Designing an antibody Fv against a Flavobacteriales DUF2511 protein

A tryptophan on a surface loop is the most distinctive residue of this site. The target is a DUF2511 domain-containing protein from Flavobacteriales, possibly just one domain of it, and the binder is an antibody Fv. Nothing here is measured: the structures are predictions, and every effect on binding is a computed judgment of the modelled interface.

Target sequence: MKTLYYSLLFLVFTVSCNSSSQHNVLKFTKLEYGEKWPFSVEEIEVYCSGYKEIYCKADNGKIYALNGSAKGASRNNPAISKIEEIWLDDPNWAGLKIPYGDFITKGLELCESK

Starting design: VH: QVQLQESGAELVRPGASVKLSCKASGYTFTSSRMNWVKQRPGQGLEWIGNINPSNGNTNYNQKFKDKATLTVDKSSNTAYIQLSSPTSEDSAVYYCTRMHKGYFYWGQGTTLTVSA VL: DIQLTQSPALMSASPGEKVTMTCSASSSVYRLYWYQQKPRSSPKPWIYLTSNLVSGVPARFSGSGSGTSYSLTISSMEAEDAATYYCQQLSSYLLTFGGGTKLELK

Structure prediction before any mutation:
Amino acid sequence: MKTLYYSLLFLVFTVSCNSSSQHNVLKFTKLEYGEKWPFSVEEIEVYCSGYKEIYCKADNGKIYALNGSAKGASRNNPAISKIEEIWLDDPNWAGLKIPYGDFITKGLELCESK
Amino acid sequence: QVQLQESGAELVRPGASVKLSCKASGYTFTSSRMNWVKQRPGQGLEWIGNINPSNGNTNYNQKFKDKATLTVDKSSNTAYIQLSSPTSEDSAVYYCTRMHKGYFYWGQGTTLTVSA
Amino acid sequence: DIQLTQSPALMSASPGEKVTMTCSASSSVYRLYWYQQKPRSSPKPWIYLTSNLVSGVPARFSGSGSGTSYSLTISSMEAEDAATYYCQQLSSYLLTFGGGTKLELK
Repeated sequence: MKTLYYSLLFLVFTVSCNSSSQHNVLKFTKLEYGEKWPFSVEEIEVYCSGYKEIYCKADNGKIYALNGSAKGASRNNPAISKIEEIWLDDPNWAGLKIPYGDFITKGLELCESK
Repeated sequence: QVQLQESGAELVRPGASVKLSCKASGYTFTSSRMNWVKQRPGQGLEWIGNINPSNGNTNYNQKFKDKATLTVDKSSNTAYIQLSSPTSEDSAVYYCTRMHKGYFYWGQGTTLTVSA
Repeated sequence: DIQLTQSPALMSASPGEKVTMTCSASSSVYRLYWYQQKPRSSPKPWIYLTSNLVSGVPARFSGSGSGTSYSLTISSMEAEDAATYYCQQLSSYLLTFGGGTKLELK
């Protein structure tokens, strides 16, 4: 009985932790997006910081600036990598990159919920 | 310089299958999809579909999937549109268009007339 | 599928007037193009990727917008600007055209 109760509490706590991650971070995956996925990494976590600055942390451990505000604010910050390092060419449209503006739009909603 | 040269004007009887061509030059033919666009007299532009020249994969506007068949001949750098069972509704100018470096290039258009 | 709605369908302007026409998308788009078409001519690329003027397009033209709302503006109408203007978006592998705005000289 005590062991079963502990297992149920652990499960509930794990679910609560996953739910609370939506307050400050949005997670996006290659699996979810399929052919629309714009990056060479498989997973990113998008967040808002500063004044409407949109960043993502990729599963390679690096942080990228996504929009102009973030790029300007992080211009001299060596901890922030350039998105061009992981930003894929569009296989259907020669000379274009696969667009990622959806992540900026959704990231800006995080700024407003603060 | 990217150029798209379309075949000449066609006059066909209803039901006689017709095949229009678009010859590409000035770029690597297999590097981007070739699109086809229909415009009836006095009407807007309708996207018919496109084809990936490298593997022949096609995407169709649902409206045209039973009307149009898109193919390519890589050896001649030519894309084709075949129209099955033409009717007067198929009388239009047909354009080919493709992207190169963020910019769409257009053929001059082929006028198809389907006689009553 | 994304639908593009251009407004107005028909408009007129006198020489020197400012002209603004709009292209609205049913969901967010990111790669938006404008074409100018005159009678008996193929569509001519006019503005690419929202705001970039095609070489040879007069500086009085501009494009703007994001998300679901885009516009083409002529700062001062000239007679040669009378034409039909189409917006177009591209997704992963397909194109969508707006219905067009016919601009007439008044």

Binder residues carry HC or LC for the heavy or light chain, and unprefixed residues belong to the target. Numbering runs sequentially along each chain. Each mutant is made from, and compared with, the current lead, meaning the best design so far.

At the start, the tryptophan, W93, lies against HC M99, HC F104, LC L90 and LC L95. Along the same target loop, N92 hydrogen bonds with HC R33, A94 pairs backbone to backbone with HC K101, and D90 forms a salt bridge with LC R31. LC Y30 reaches P99 and the helix residues G101 and D102.

What does LC Y93V, in CDR-L3, do to the starting design? Predicted binding is essentially unchanged. The tyrosine only grazes E35, N92 and W93, while the smaller valine rests against N92. The ring seems to contribute little here, and the starting design remains the current lead.

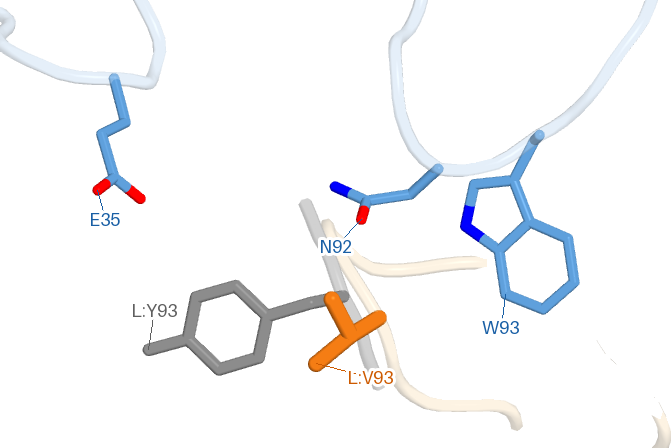
LC Y93V beside target E35, N92 and W93, with the old side chain in gray, the new one in orange and target residues in blue. In every panel, a dashed line is a polar contact in that particular model; the description keeps to bonds found in a majority of the models.

What happens when HC N50D in CDR-H2 is combined with LC S92A in CDR-L3? The pair is predicted to weaken binding severely. Beforehand, HC N50 brushes W93 and LC S92 makes backbone hydrogen bonds to N92 and W93; afterward, the complex cannot be modelled with confidence. A negative charge beside the tryptophan could be costly, as could losing the serine hydroxyl, but this mutant cannot separate the two. Neither substitution is kept.

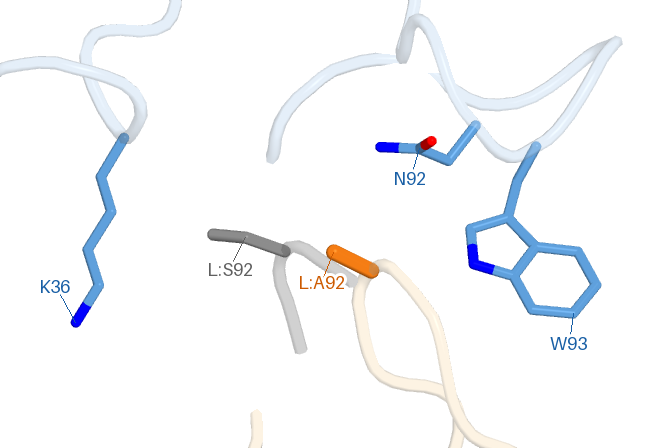
LC S92A, with target K36, N92 and W93.

How does LC Y33F, which removes a hydroxyl from CDR-L1, fare? It is expected to enhance affinity. Either ring makes only glancing contact with L96, and LC R31 stops packing against that leucine, so the contacts offer no clear explanation. A wholly nonpolar ring may simply suit a spot near a leucine. This mutant becomes the current lead.

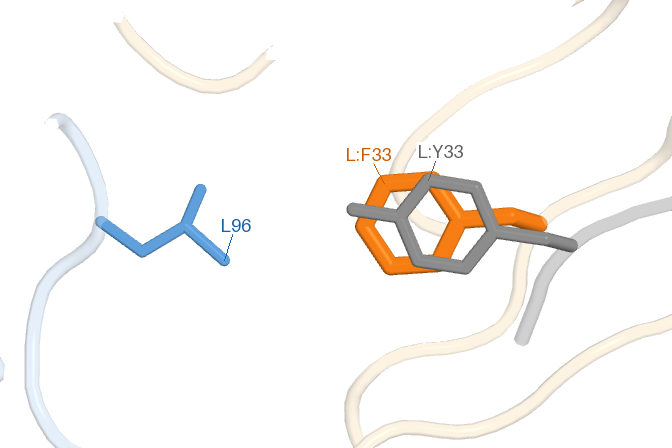
LC Y33F near target L96.

What follows from LC L95Y in CDR-L3? The mutant is a far poorer predicted binder. The leucine packs against W93, whereas the tyrosine version has no reliable modelled placement on the target. A longer, rigid ring with a polar tip probably crowds the space the tryptophan occupies. The leucine stays.

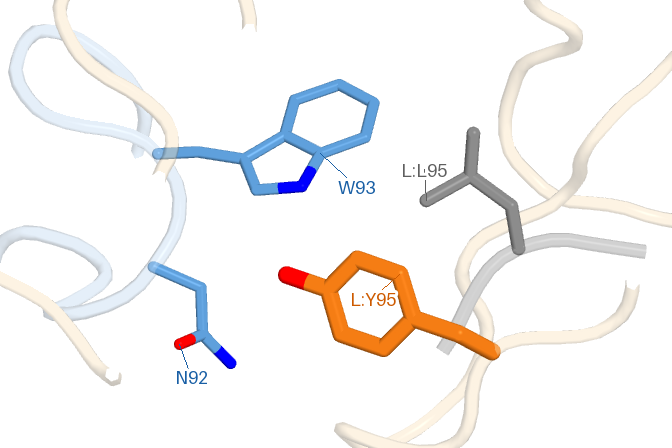
LC L95Y, with target N92 and W93.

What is the effect of LC R31N in CDR-L1? This substitution is predicted to impair binding greatly. The arginine forms the salt bridge with D90 and lies against P99, but the short, neutral asparagine keeps no consistent contact with the target. HC R33 gains a backbone hydrogen bond with N92 and LC L90 gains packing against L96, apparently too little to make up for the lost charge pair. The current lead stands.

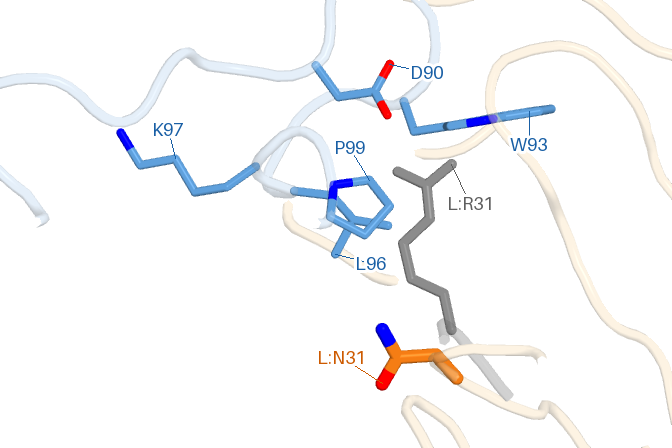
LC R31N, with target D90, W93, L96, K97 and P99.

How does the design respond to HC M99V in CDR-H3? Binding is predicted to strengthen. Methionine touches W93, A94 and L96, and valine keeps W93 and L96 while giving up A94. Around it, HC R33 gains packing against W93 and a backbone hydrogen bond with N92, LC R31 gains a hydrogen bond to the K97 backbone, and HC F104 loses its contact with W93. A compact hydrophobic side chain may let the target loop settle more snugly among these neighbors. HC M99V joins LC Y33F in the current lead.

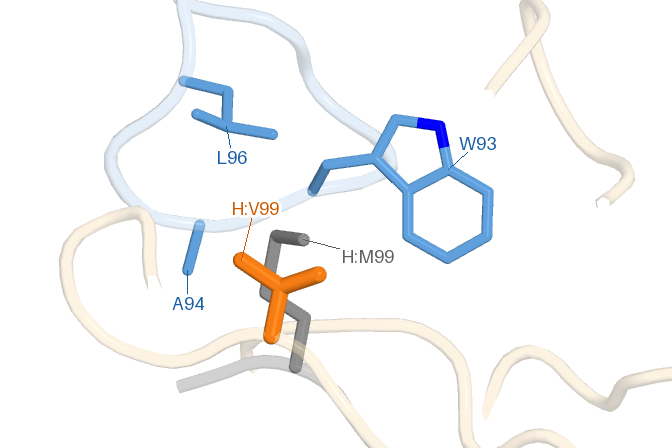
HC M99V, with target W93, A94 and L96.

And HC K101I, two positions along the same loop? It is expected to reduce affinity sharply. The lysine pairs with A94 through its backbone, and with isoleucine no trustworthy binding geometry emerges. Isoleucine has the same backbone groups, so the cause is presumably indirect: branching close to the main chain may disturb the loop's shape, or the lysine's charge may matter. The lysine is retained.

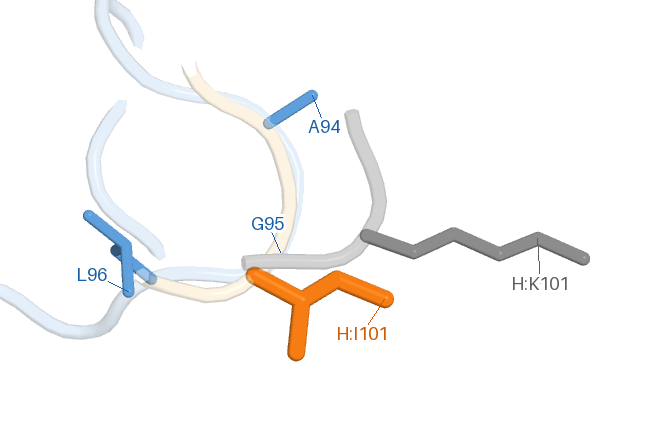
HC K101I laid onto the earlier design's pose, with target A94, G95 and L96.

What does LC R31N do now that HC V99 is in place? Again the mutant is a much poorer predicted binder. Here the arginine engages D90, P99 and the K97 backbone, and without it the position of the Fv becomes uncertain. The same result in both backgrounds suggests that this site needs arginine's reach and positive charge. The substitution is discarded.

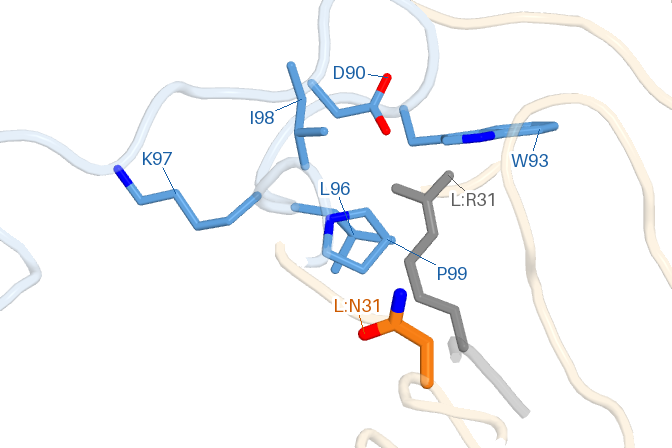
LC R31N, with target D90, W93, L96, K97, I98 and P99.

Where does HC V99F leave the design? It is predicted to weaken binding. Phenylalanine still packs against W93 and L96, and other contacts return: HC F104 with W93, LC R31 with L96, and LC Y30 with the D102 backbone. However, HC S32 loses its hydrogen bonds to the backbone of N92 and A94, and HC R33 loses its backbone pairing with N92. The ring likely holds the target loop away from CDR-H1, which fits valine also outperforming the larger methionine. Valine stays.

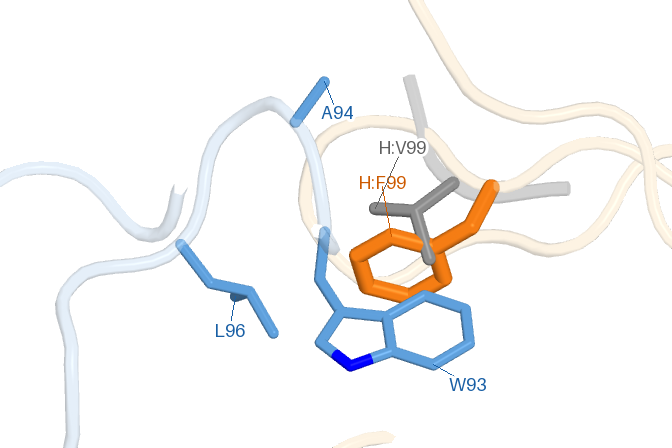
HC V99F, with target W93, A94 and L96.

What comes of LC Y93F? Expected affinity is about the same. The tyrosine's light touch on E35, N92 and W93 gives way to phenylalanine packing against E35 and N92. As with valine, added contact here brings no evident benefit, so the position appears tolerant. The current lead is unchanged.

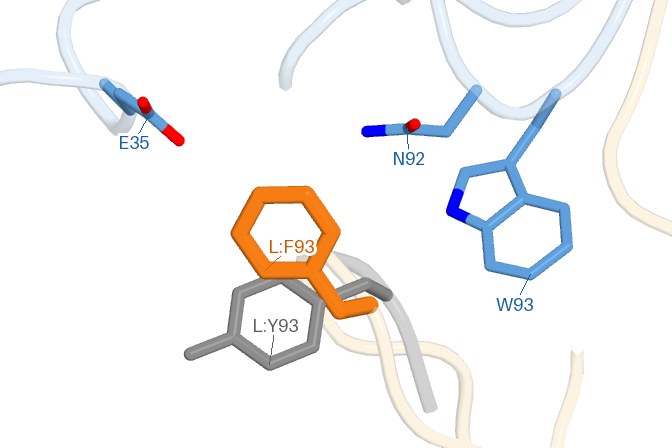
LC Y93F, with target E35, N92 and W93.

How does a larger side chain in CDR-L3, LC L90W, perform? Predicted binding is heavily impaired. The leucine sits against W93, and the mutant yields no convincing model of the complex. An added indole plausibly competes for the room that the target's own tryptophan needs. The substitution is dropped.

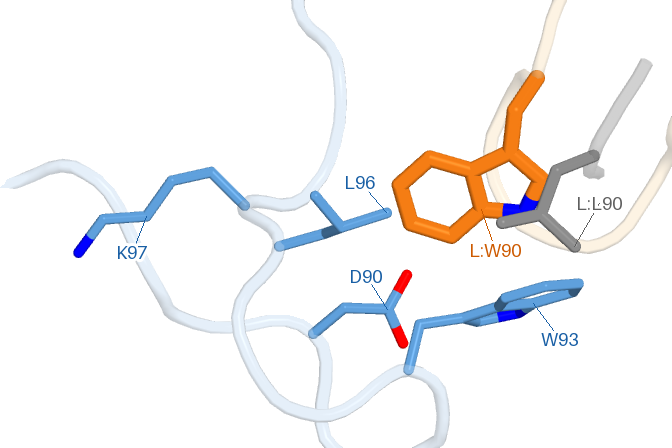
LC L90W, with target D90, W93, L96 and K97.

What about a smaller side chain there, LC L90T? This too is expected to reduce affinity greatly. In place of leucine's packing against W93, there is again no dependable arrangement on the target. Threonine is shorter and partly polar, so it may leave the indole poorly covered. Together, the two mutants point to a medium-sized hydrophobic side chain, and leucine remains.

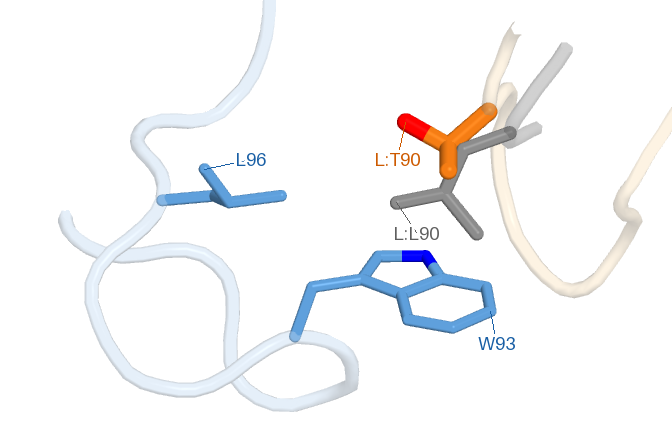
LC L90T, with target W93 and L96.

What results from HC S32N in CDR-H1? The mutant is a poorer predicted binder. Serine hydrogen bonds to the backbone of both N92 and A94. Asparagine keeps the A94 bond and packs against W93 and A94, but loses the N92 bond. HC R33 also loses its packing and backbone pairing with N92, and HC K101 its pairing with A94. The larger amide seems to unsettle a close-fitting hydrogen bond network, and serine is kept.

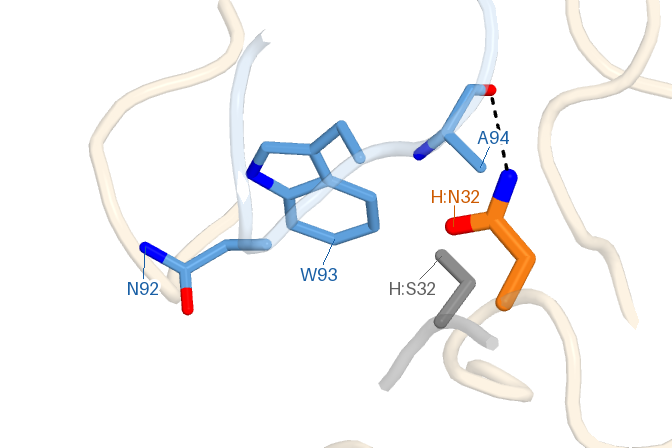
HC S32N, with target N92, W93 and A94.

What does LC T50A, in CDR-L2, do? It is predicted to improve binding. Neither threonine nor alanine makes lasting contact with the target, so the contacts do not explain the gain. An indirect effect through the adjacent LC L49, which packs against L96, is only a possibility. LC T50A is carried into the current lead.

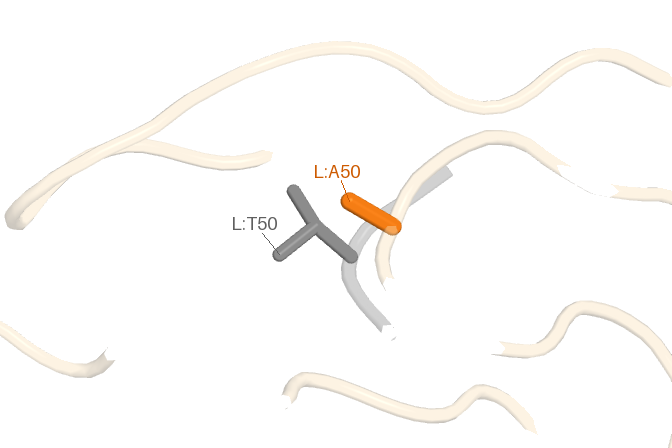
LC T50A, with no target residue close enough to be drawn.

How do LC S92Y and LC Y93V behave together in CDR-L3? The double mutant is a better predicted binder. LC Y92 preserves the serine's backbone hydrogen bond to W93, and adds packing against E35 and K36 and a hydrogen bond to E35. LC V93 still rests against N92 but lacks the bond to E35 that LC Y93 makes in the current lead, and LC S91 loses its backbone bond to W93. In effect, the tyrosine moves one position and covers more of a second target loop. LC Y93V alone was neutral earlier, which hints at a role for LC S92Y, but that substitution is never tested alone, so the credit belongs to the pair. Both are kept.

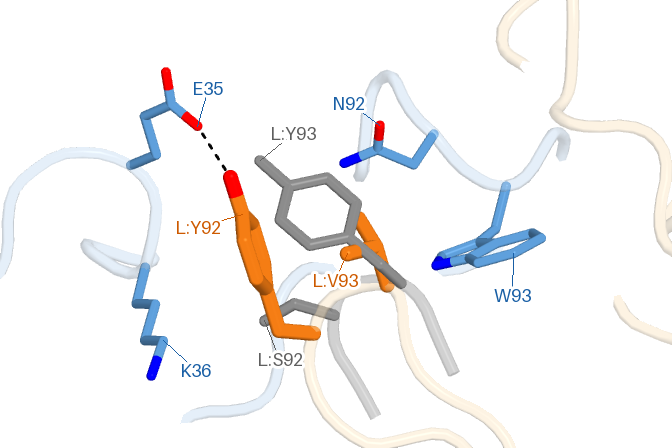
LC S92Y and LC Y93V, with target E35, K36, N92 and W93.

This mutant is the best design overall, carrying HC M99V with LC Y33F, T50A, S92Y and Y93V. It is a far better predicted binder than the starting design, and its interface is modelled with confidence.

Final design: VH: QVQLQESGAELVRPGASVKLSCKASGYTFTSSRMNWVKQRPGQGLEWIGNINPSNGNTNYNQKFKDKATLTVDKSSNTAYIQLSSPTSEDSAVYYCTRVHKGYFYWGQGTTLTVSA VL: DIQLTQSPALMSASPGEKVTMTCSASSSVYRLFWYQQKPRSSPKPWIYLASNLVSGVPARFSGSGSGTSYSLTISSMEAEDAATYYCQQLSYVLLTFGGGTKLELK

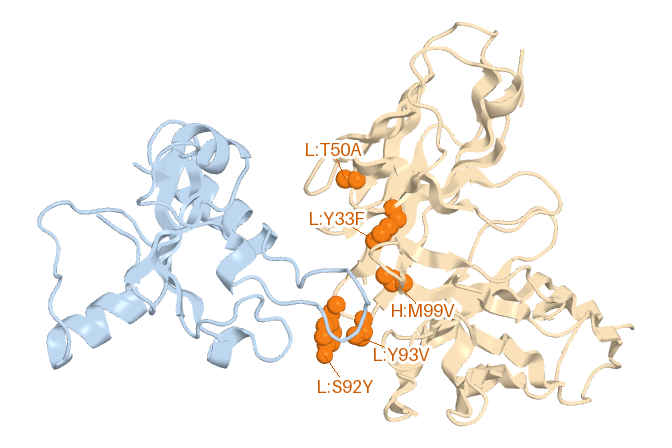
The whole final complex, with the target in pale blue, the binder in pale orange and side chains that differ from the start as orange spheres.

For this target, the predictions favor a close-fitting aliphatic pocket around W93, with leucines at LC 90 and LC 95 and a compact valine at HC 99, which also meets L96. They favor a small serine at HC 32 and lysine over isoleucine at HC 101, in a hydrogen bond network with N92 and A94 that includes HC R33. D90 calls for a long, positive partner, arginine at LC 31. At the rim, tyrosine at LC 92 paired with valine at the otherwise tolerant LC 93 engages E35 and K36. LC F33 and LC A50 are also preferred, for less clear reasons.

The predictions argue against aromatic bulk at HC 99, LC 90 or LC 95, a short polar side chain at LC 90 or LC 31, and the combination of HC N50D with LC S92A. Above all, they disfavor extra packing gained at the cost of hydrogen bonds to the backbone on either side of W93.